The target is a bacterial mRNA interferase.

Target sequence: MHIKRGHLYIVDFNPRVRTKPGKLRPALVVQSNLVNEAGYPSTIVIPTTSKLIDDPGILRYRLPKGTGALDCDSDLLLGQLIAVANESFSKELGALPESAIEEIERRIKTILSL

Starting binder: MSERERRFRAELARLAAHAREHGPPPPGTGDSPRQRILLAVLLPSDVDQVSDARFDRMMDLMEELIE

Predicted starting complex, target first:
């Protein structure tokens, strides 16, 4: 699978538990394509949740149903960047609009003081 | 390819080789200083748009992760 920044993927956040259901969630790849092309064995993602809140502030970015092929309204949890192993990726969903990527990047830079 | 991008790609290749040999960091929510350093290195998509100071910090951080 070719992992691309700005795309949503289904990621297994509990891949080593064979006798239990996996924790599959859509996640946005934010790792640089320079790093992805270098063959780095893990990928930095932002997980989503369908457990929405009314006033998300800067730490959540709303992705309406259909964005990046999402099947329900979701929030990106911008405070929870996670490195996952590349083998945890199971399915590409789709790309976010460029305007969304630009805003998400701006917020991440603010949150991380970059 | 700019000289800055060439240098960055060379260092990324060393970092990727190191990560393949020693294993990537475990999955999870990382607030550790090491995880924040890794995030600062792995997120920028265009190193020519980064200030000189930020680029030097990124290169230093990659060397720290390898050492």
């Amino acid at each position: 699978m070719h992992i691309k920044r700005g795309h949503l993927y289904i990621v297994d956040f509990n891949p080593r538990v064979r006798t239990k259901p996996g924790k599959l969630r859509p996640a946005l790849v934010v790792q640089s394509n320079l790093v992805n092309e270098a063959g780095y064995p893990s990928t930095i993602v932002i997980p989503t949740t369908s457990k929405l809140i009314d006033d998300p502030g800067i730490l959540r970015y709303r992705l309406p149903k259909g964005t990046g092929a999402l099947d329900c309204d979701s929030d990106l949890l911008l405070g929870q960047l996670i490195a996952v192993a590349n083998e945890s990726f199971s399915k590409e969903l789709g790309a976010l609009p460029e305007s969304a990527i630009e805003e998400i990047e701006r917020r991440i830079k603010t949150i991380l003081s970059l | 390819m700019s000289e800055r991008e060439r240098r960055f790609r060379a260092e990324l290749a060393r970092l990727a080789a190191h990560a393949r040999e020693h294993g990537p960091p475990p999955p999870g929510t990382g607030d550790s200083p090491r995880q924040r350093i890794l995030l600062a290195v792995l997120l920028p998509s265009d190193v020519d748009q980064v200030s000189d100071a930020r680029f030097d910090r990124m290169m230093d951080l990659m060397e720290e992760l390898i050492e």

Every structure and every effect on binding here is a computational prediction, not a measurement.

Introduced into the starting binder, R9E/R20K/L39A is predicted to impair binding severely. Originally, R9 forms a salt bridge with target E37, R20 hydrogen-bonds to the backbone of target G39, and L39 packs against target I44 and L81. Glutamate plausibly repels E37, but the variant cannot be placed reliably, and no single change can be blamed.

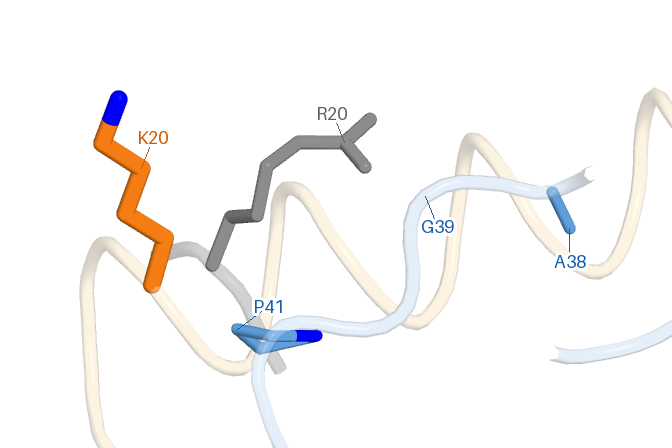
R20K near target A38, G39 and P41, with the variant overlaid on the earlier pose, the old side chain gray, the new orange and the target blue. Each close-up shows one of several predicted models, with close polar atoms joined by dashes; the text counts only contacts that most of the models share.

All told, R36K/Q49E/E63R binds much more strongly in the model and becomes the baseline. On helix 2, R36 grazes target L112, while K36 also brushes S113 and L114. Positions 49 and 63 make no lasting contact before or after, so the contacts hardly explain the gain.

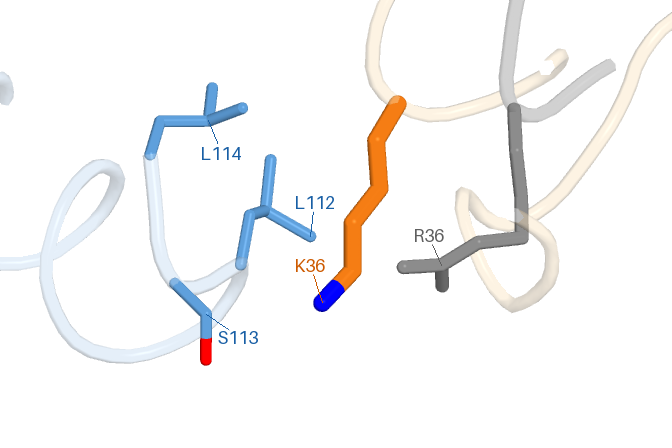
R36K near target L112, S113 and L114, with the old binder overlaid on the new pose.

In the L42S variant, the binder's predicted hold is far weaker. L42, on helix 2, rests against target V35, Y40 and I44. Serine keeps the backbone hydrogen bond to target S32, adds another and touches Q31, but leaves that hydrophobic patch. Polar contacts apparently cannot replace the leucine's packing.

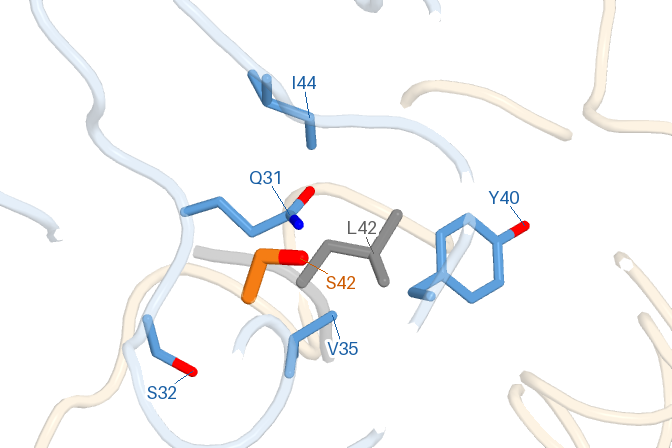
L42S among target Q31, S32, V35, Y40 and I44.

E5D/F8A/L43F likely makes a much looser binder than the baseline. Position 5 grazes target L34 either way, but alanine loses F8's packing there. In the loop after helix 2, F43 trades contact with target V30, I44 and L81 for a backbone hydrogen bond to S32. The binder shifts, and its L42 leaves target S32, V35 and Y40.

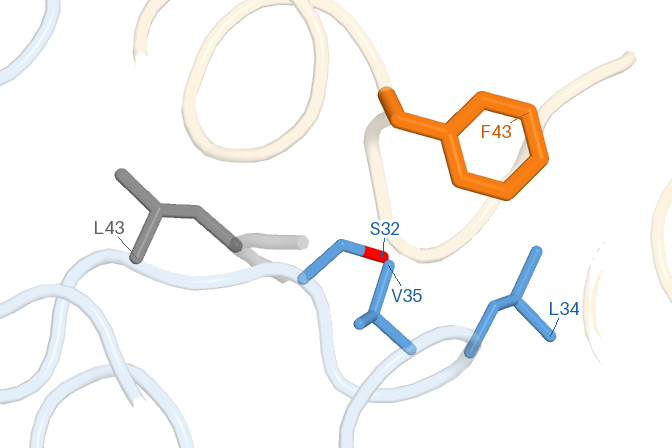
L43F with target S32, L34 and V35, the old binder overlaid on the new pose.

One would expect K36L to bind far more weakly than the baseline. Leucine loses lysine's light touch on target residues 112 to 114, the pose moves, and binder L42 parts from target S32 and V35. Lysine's reach or charge may help seat helix 2.

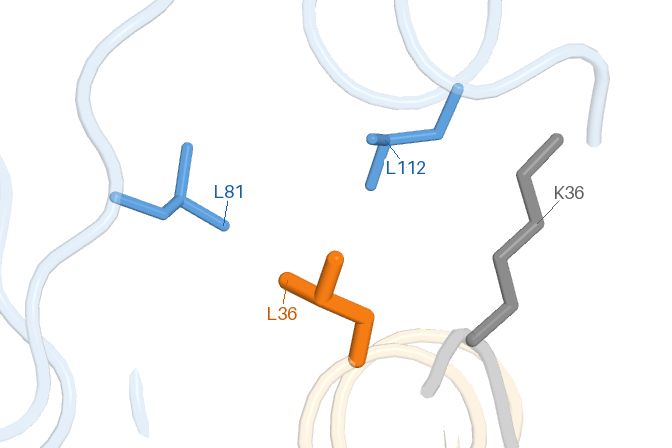
K36L with target L81 and L112, the old binder overlaid on the new pose.

Swapped into the baseline, E5D/A19D/K36Y impairs predicted binding. D5 loses touch with target L34. On helix 1, A19 fits against target Y40 and P41, whereas aspartate hydrogen-bonds to Y40 and leaves P41. Y36 also bonds to Y40, in a shifted pose that costs binder L15 and A16 some packing. The new hydrogen bonds seem insufficient compensation.

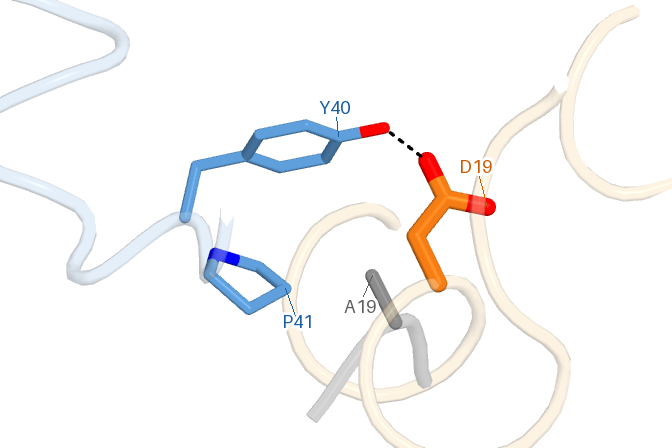
A19D beside target Y40 and P41.

Overall, L43Y is computed to bind much more weakly. Tyrosine keeps target V30, hydrogen-bonds to R5 and reaches E105, but gives up I44 and L81. The ring may be too bulky for the spot leucine occupies.

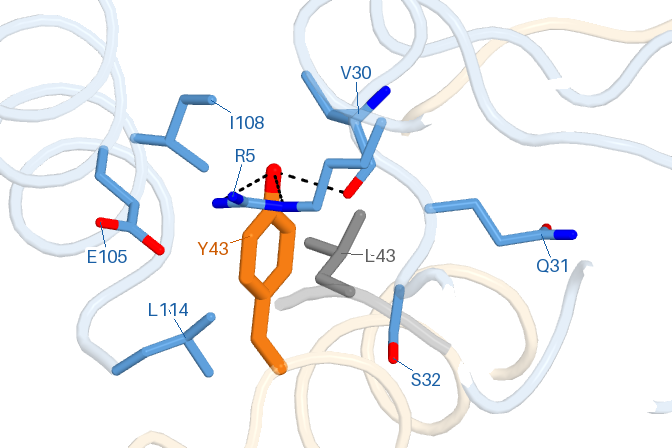
L43Y near target R5, V30 and E105.

With E11L, the modelled hold is far stronger, and this design becomes the baseline. Neither side chain at this helix 1 position steadily touches the target. Elsewhere, binder K36 settles against target L114 and binder P44 against target S32, while binder L43 leaves target L81. The effect looks indirect, perhaps through a steadier binder fold.

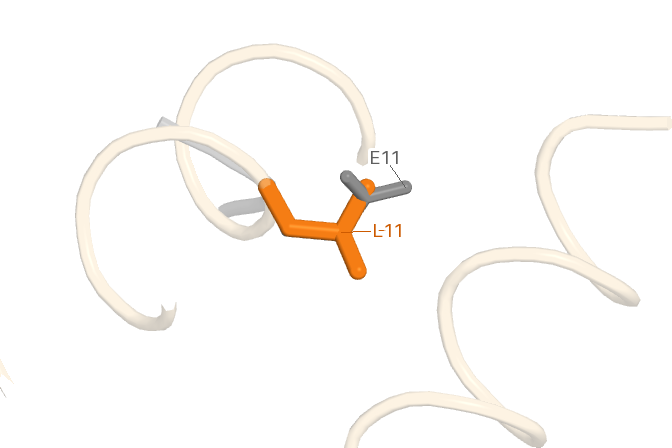
E11L, with no target residue close enough to draw.

L43F by itself likely loosens binding greatly. Phenylalanine retains target V30 but swaps I44 for E105, I108 and K109, and binder K36 loses target L114. As with tyrosine, a ring reaches new neighbors yet seems to fit poorly.

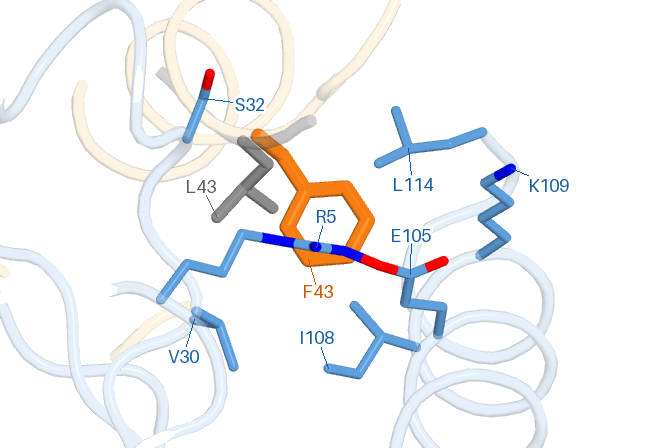
L43F near target V30, E105, I108 and K109.

P27V would be expected to bind more tightly, and it joins the baseline. In the loop after helix 1, proline and valine both pack on target A83, so the contacts leave the gain unexplained. Valine may let the loop settle more comfortably.

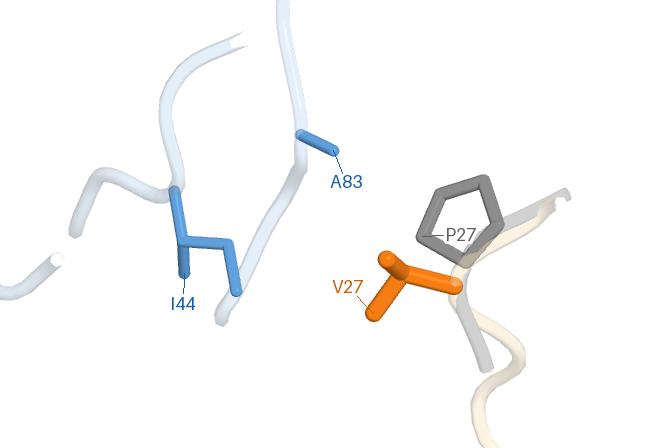
P27V beside target I44 and A83.

Added to this baseline, P24M/L42V/P44T weakens predicted binding. In the first loop, M24 keeps proline's contacts with target Y40 and P41 and adds S42. T44 replaces packing on target R5 and S32 with a backbone hydrogen bond to S32. The shorter V42 holds target I44 but loses V35 and Y40, a plausible cost, though not isolated here.

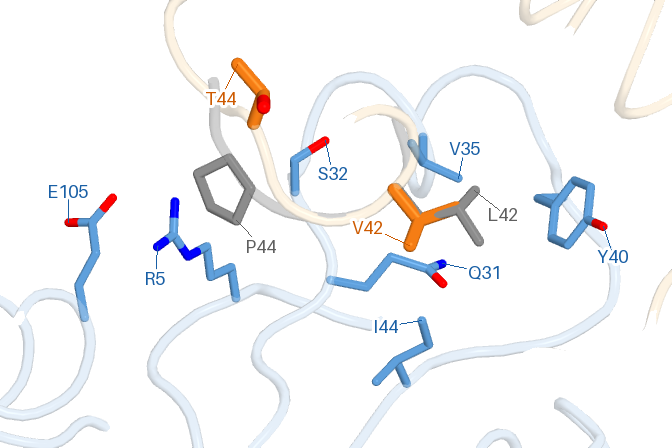
L42V and P44T near target R5, S32, V35, Y40 and I44.

On balance, L12A binds about the same in the model and is not kept. On helix 1, leucine covers target L34, V35 and A38, while alanine only skims L34 and A38. Binder F8 picks up target V35 and binder R9 bridges to target E37, perhaps compensating. Binder R20 also loses its bond to target A38.

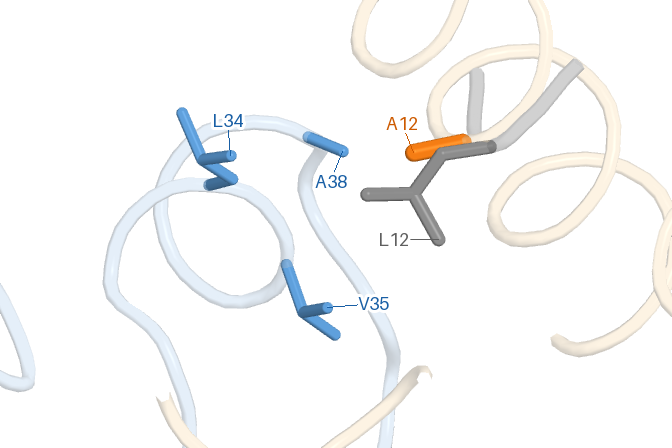
L12A facing target L34, V35 and A38.

In R20H/P25G/D31E, the predicted hold is much weaker. On helix 1, R20 hydrogen-bonds to the backbone of target A38 and G39; histidine keeps only the G39 bond, while still packing on P41. Loop positions 25 and 31 barely engage the target in either form. Since L12A tolerates losing the A38 bond, added flexibility from glycine may contribute.

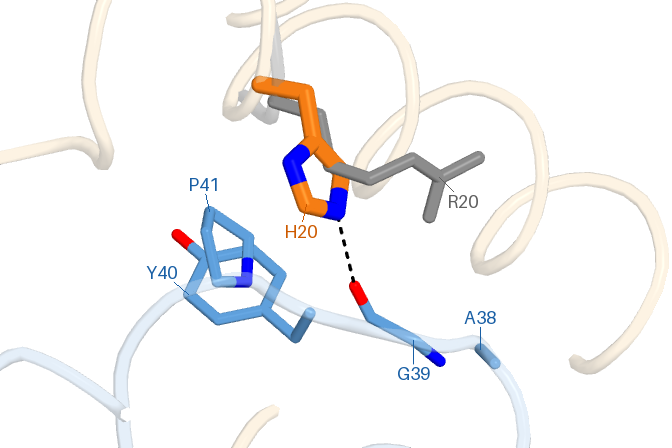
R20H near target A38, G39 and P41.

L43T likely makes a looser binder than the baseline. Threonine still meets target V30 and I44 and gains a backbone hydrogen bond to R5, but binder K36 and L39 both lose target L114. A smaller, more polar residue may support helix 2 less well.

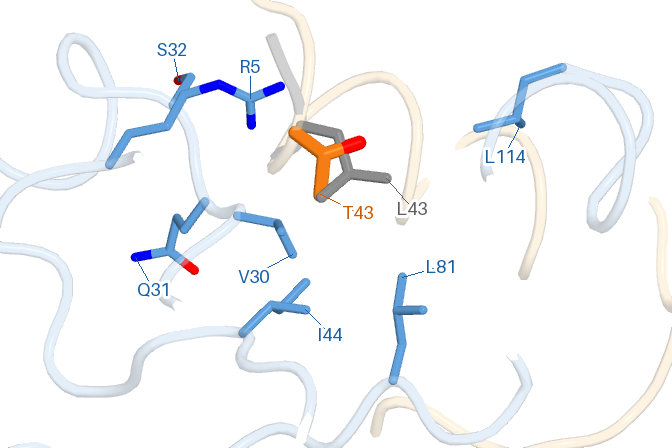
L43T near target R5, V30, I44 and L114.

One would expect R20K/L39A/R54L to bind more weakly. K20 touches target G39 and P41 without arginine's hydrogen bonds. On helix 2, A39 merely grazes target L112 and L114, where leucine packed on L114, and helix 3's L54 loses arginine's faint contact with that residue. Either thinned region could account for the decline.

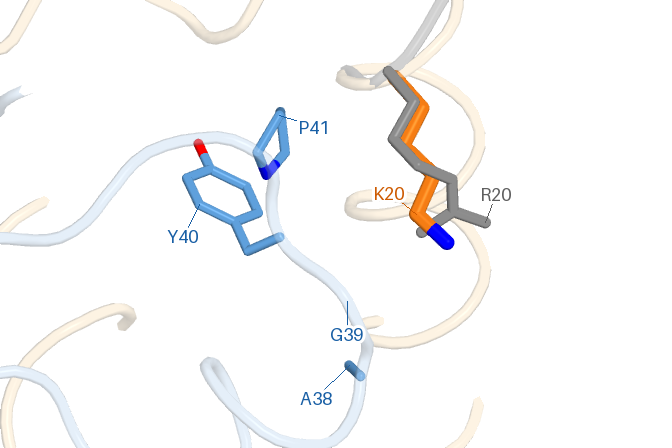
R20K near target A38, G39 and P41.

Placed in the baseline, L15I/K36W/L42M sharply impairs computed binding. I15 stays on target Y40, but the pose shifts and the other two roughly trade places. W36 moves from target L114 to V35 and Y40, while M42 leaves S32, V35, Y40 and I44 for K109 and L114. Tryptophan may be competing for the patch L42 normally fills.

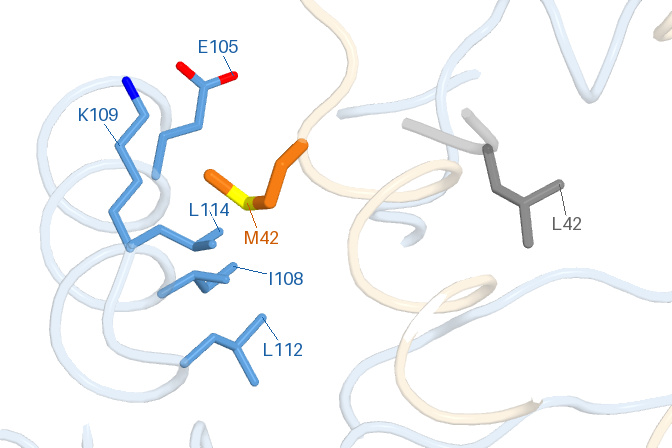
L42M near target K109 and L114, with the old binder overlaid on the new pose.

The best design carries E11L/P27V/R36K/Q49E/E63R and is predicted to bind far better than the start, with a confidently modelled interface.

Final binder: MSERERRFRALLARLAAHAREHGPPPVGTGDSPRQKILLAVLLPSDVDEVSDARFDRMMDLMRELIE

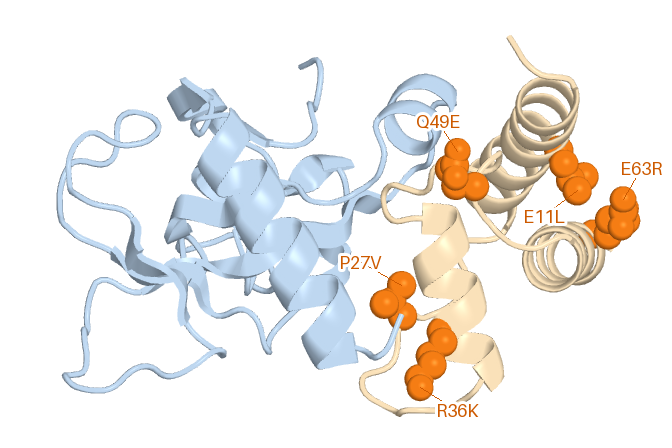
The final complex, with the target pale blue, the binder pale orange and the changed side chains as orange spheres.

The predictions favor a largely hydrophobic interface. Binder L42 covers target V35, Y40 and I44 while its backbone pairs with S32, and L43 meets target V30 and I44. Both positions favor leucine: avoid serine at 42, and aromatic rings or threonine at 43. Binder K36 and L39 rest on target L114, and every design replacing that lysine with leucine or an aromatic residue shifts the pose and lowers predicted binding.

Along helix 1, the favored design sets F8 against target L34, places L15, A16 and A19 around target Y40, and uses R20 to bond to the backbone of target A38 and G39, although these positions are changed only in combinations. Position 12 tolerates alanine. The predictions also prefer valine at 27, beside target A83, and leucine at 11, away from the interface. They do not favor trading established nonpolar packing for extra hydrogen bonds.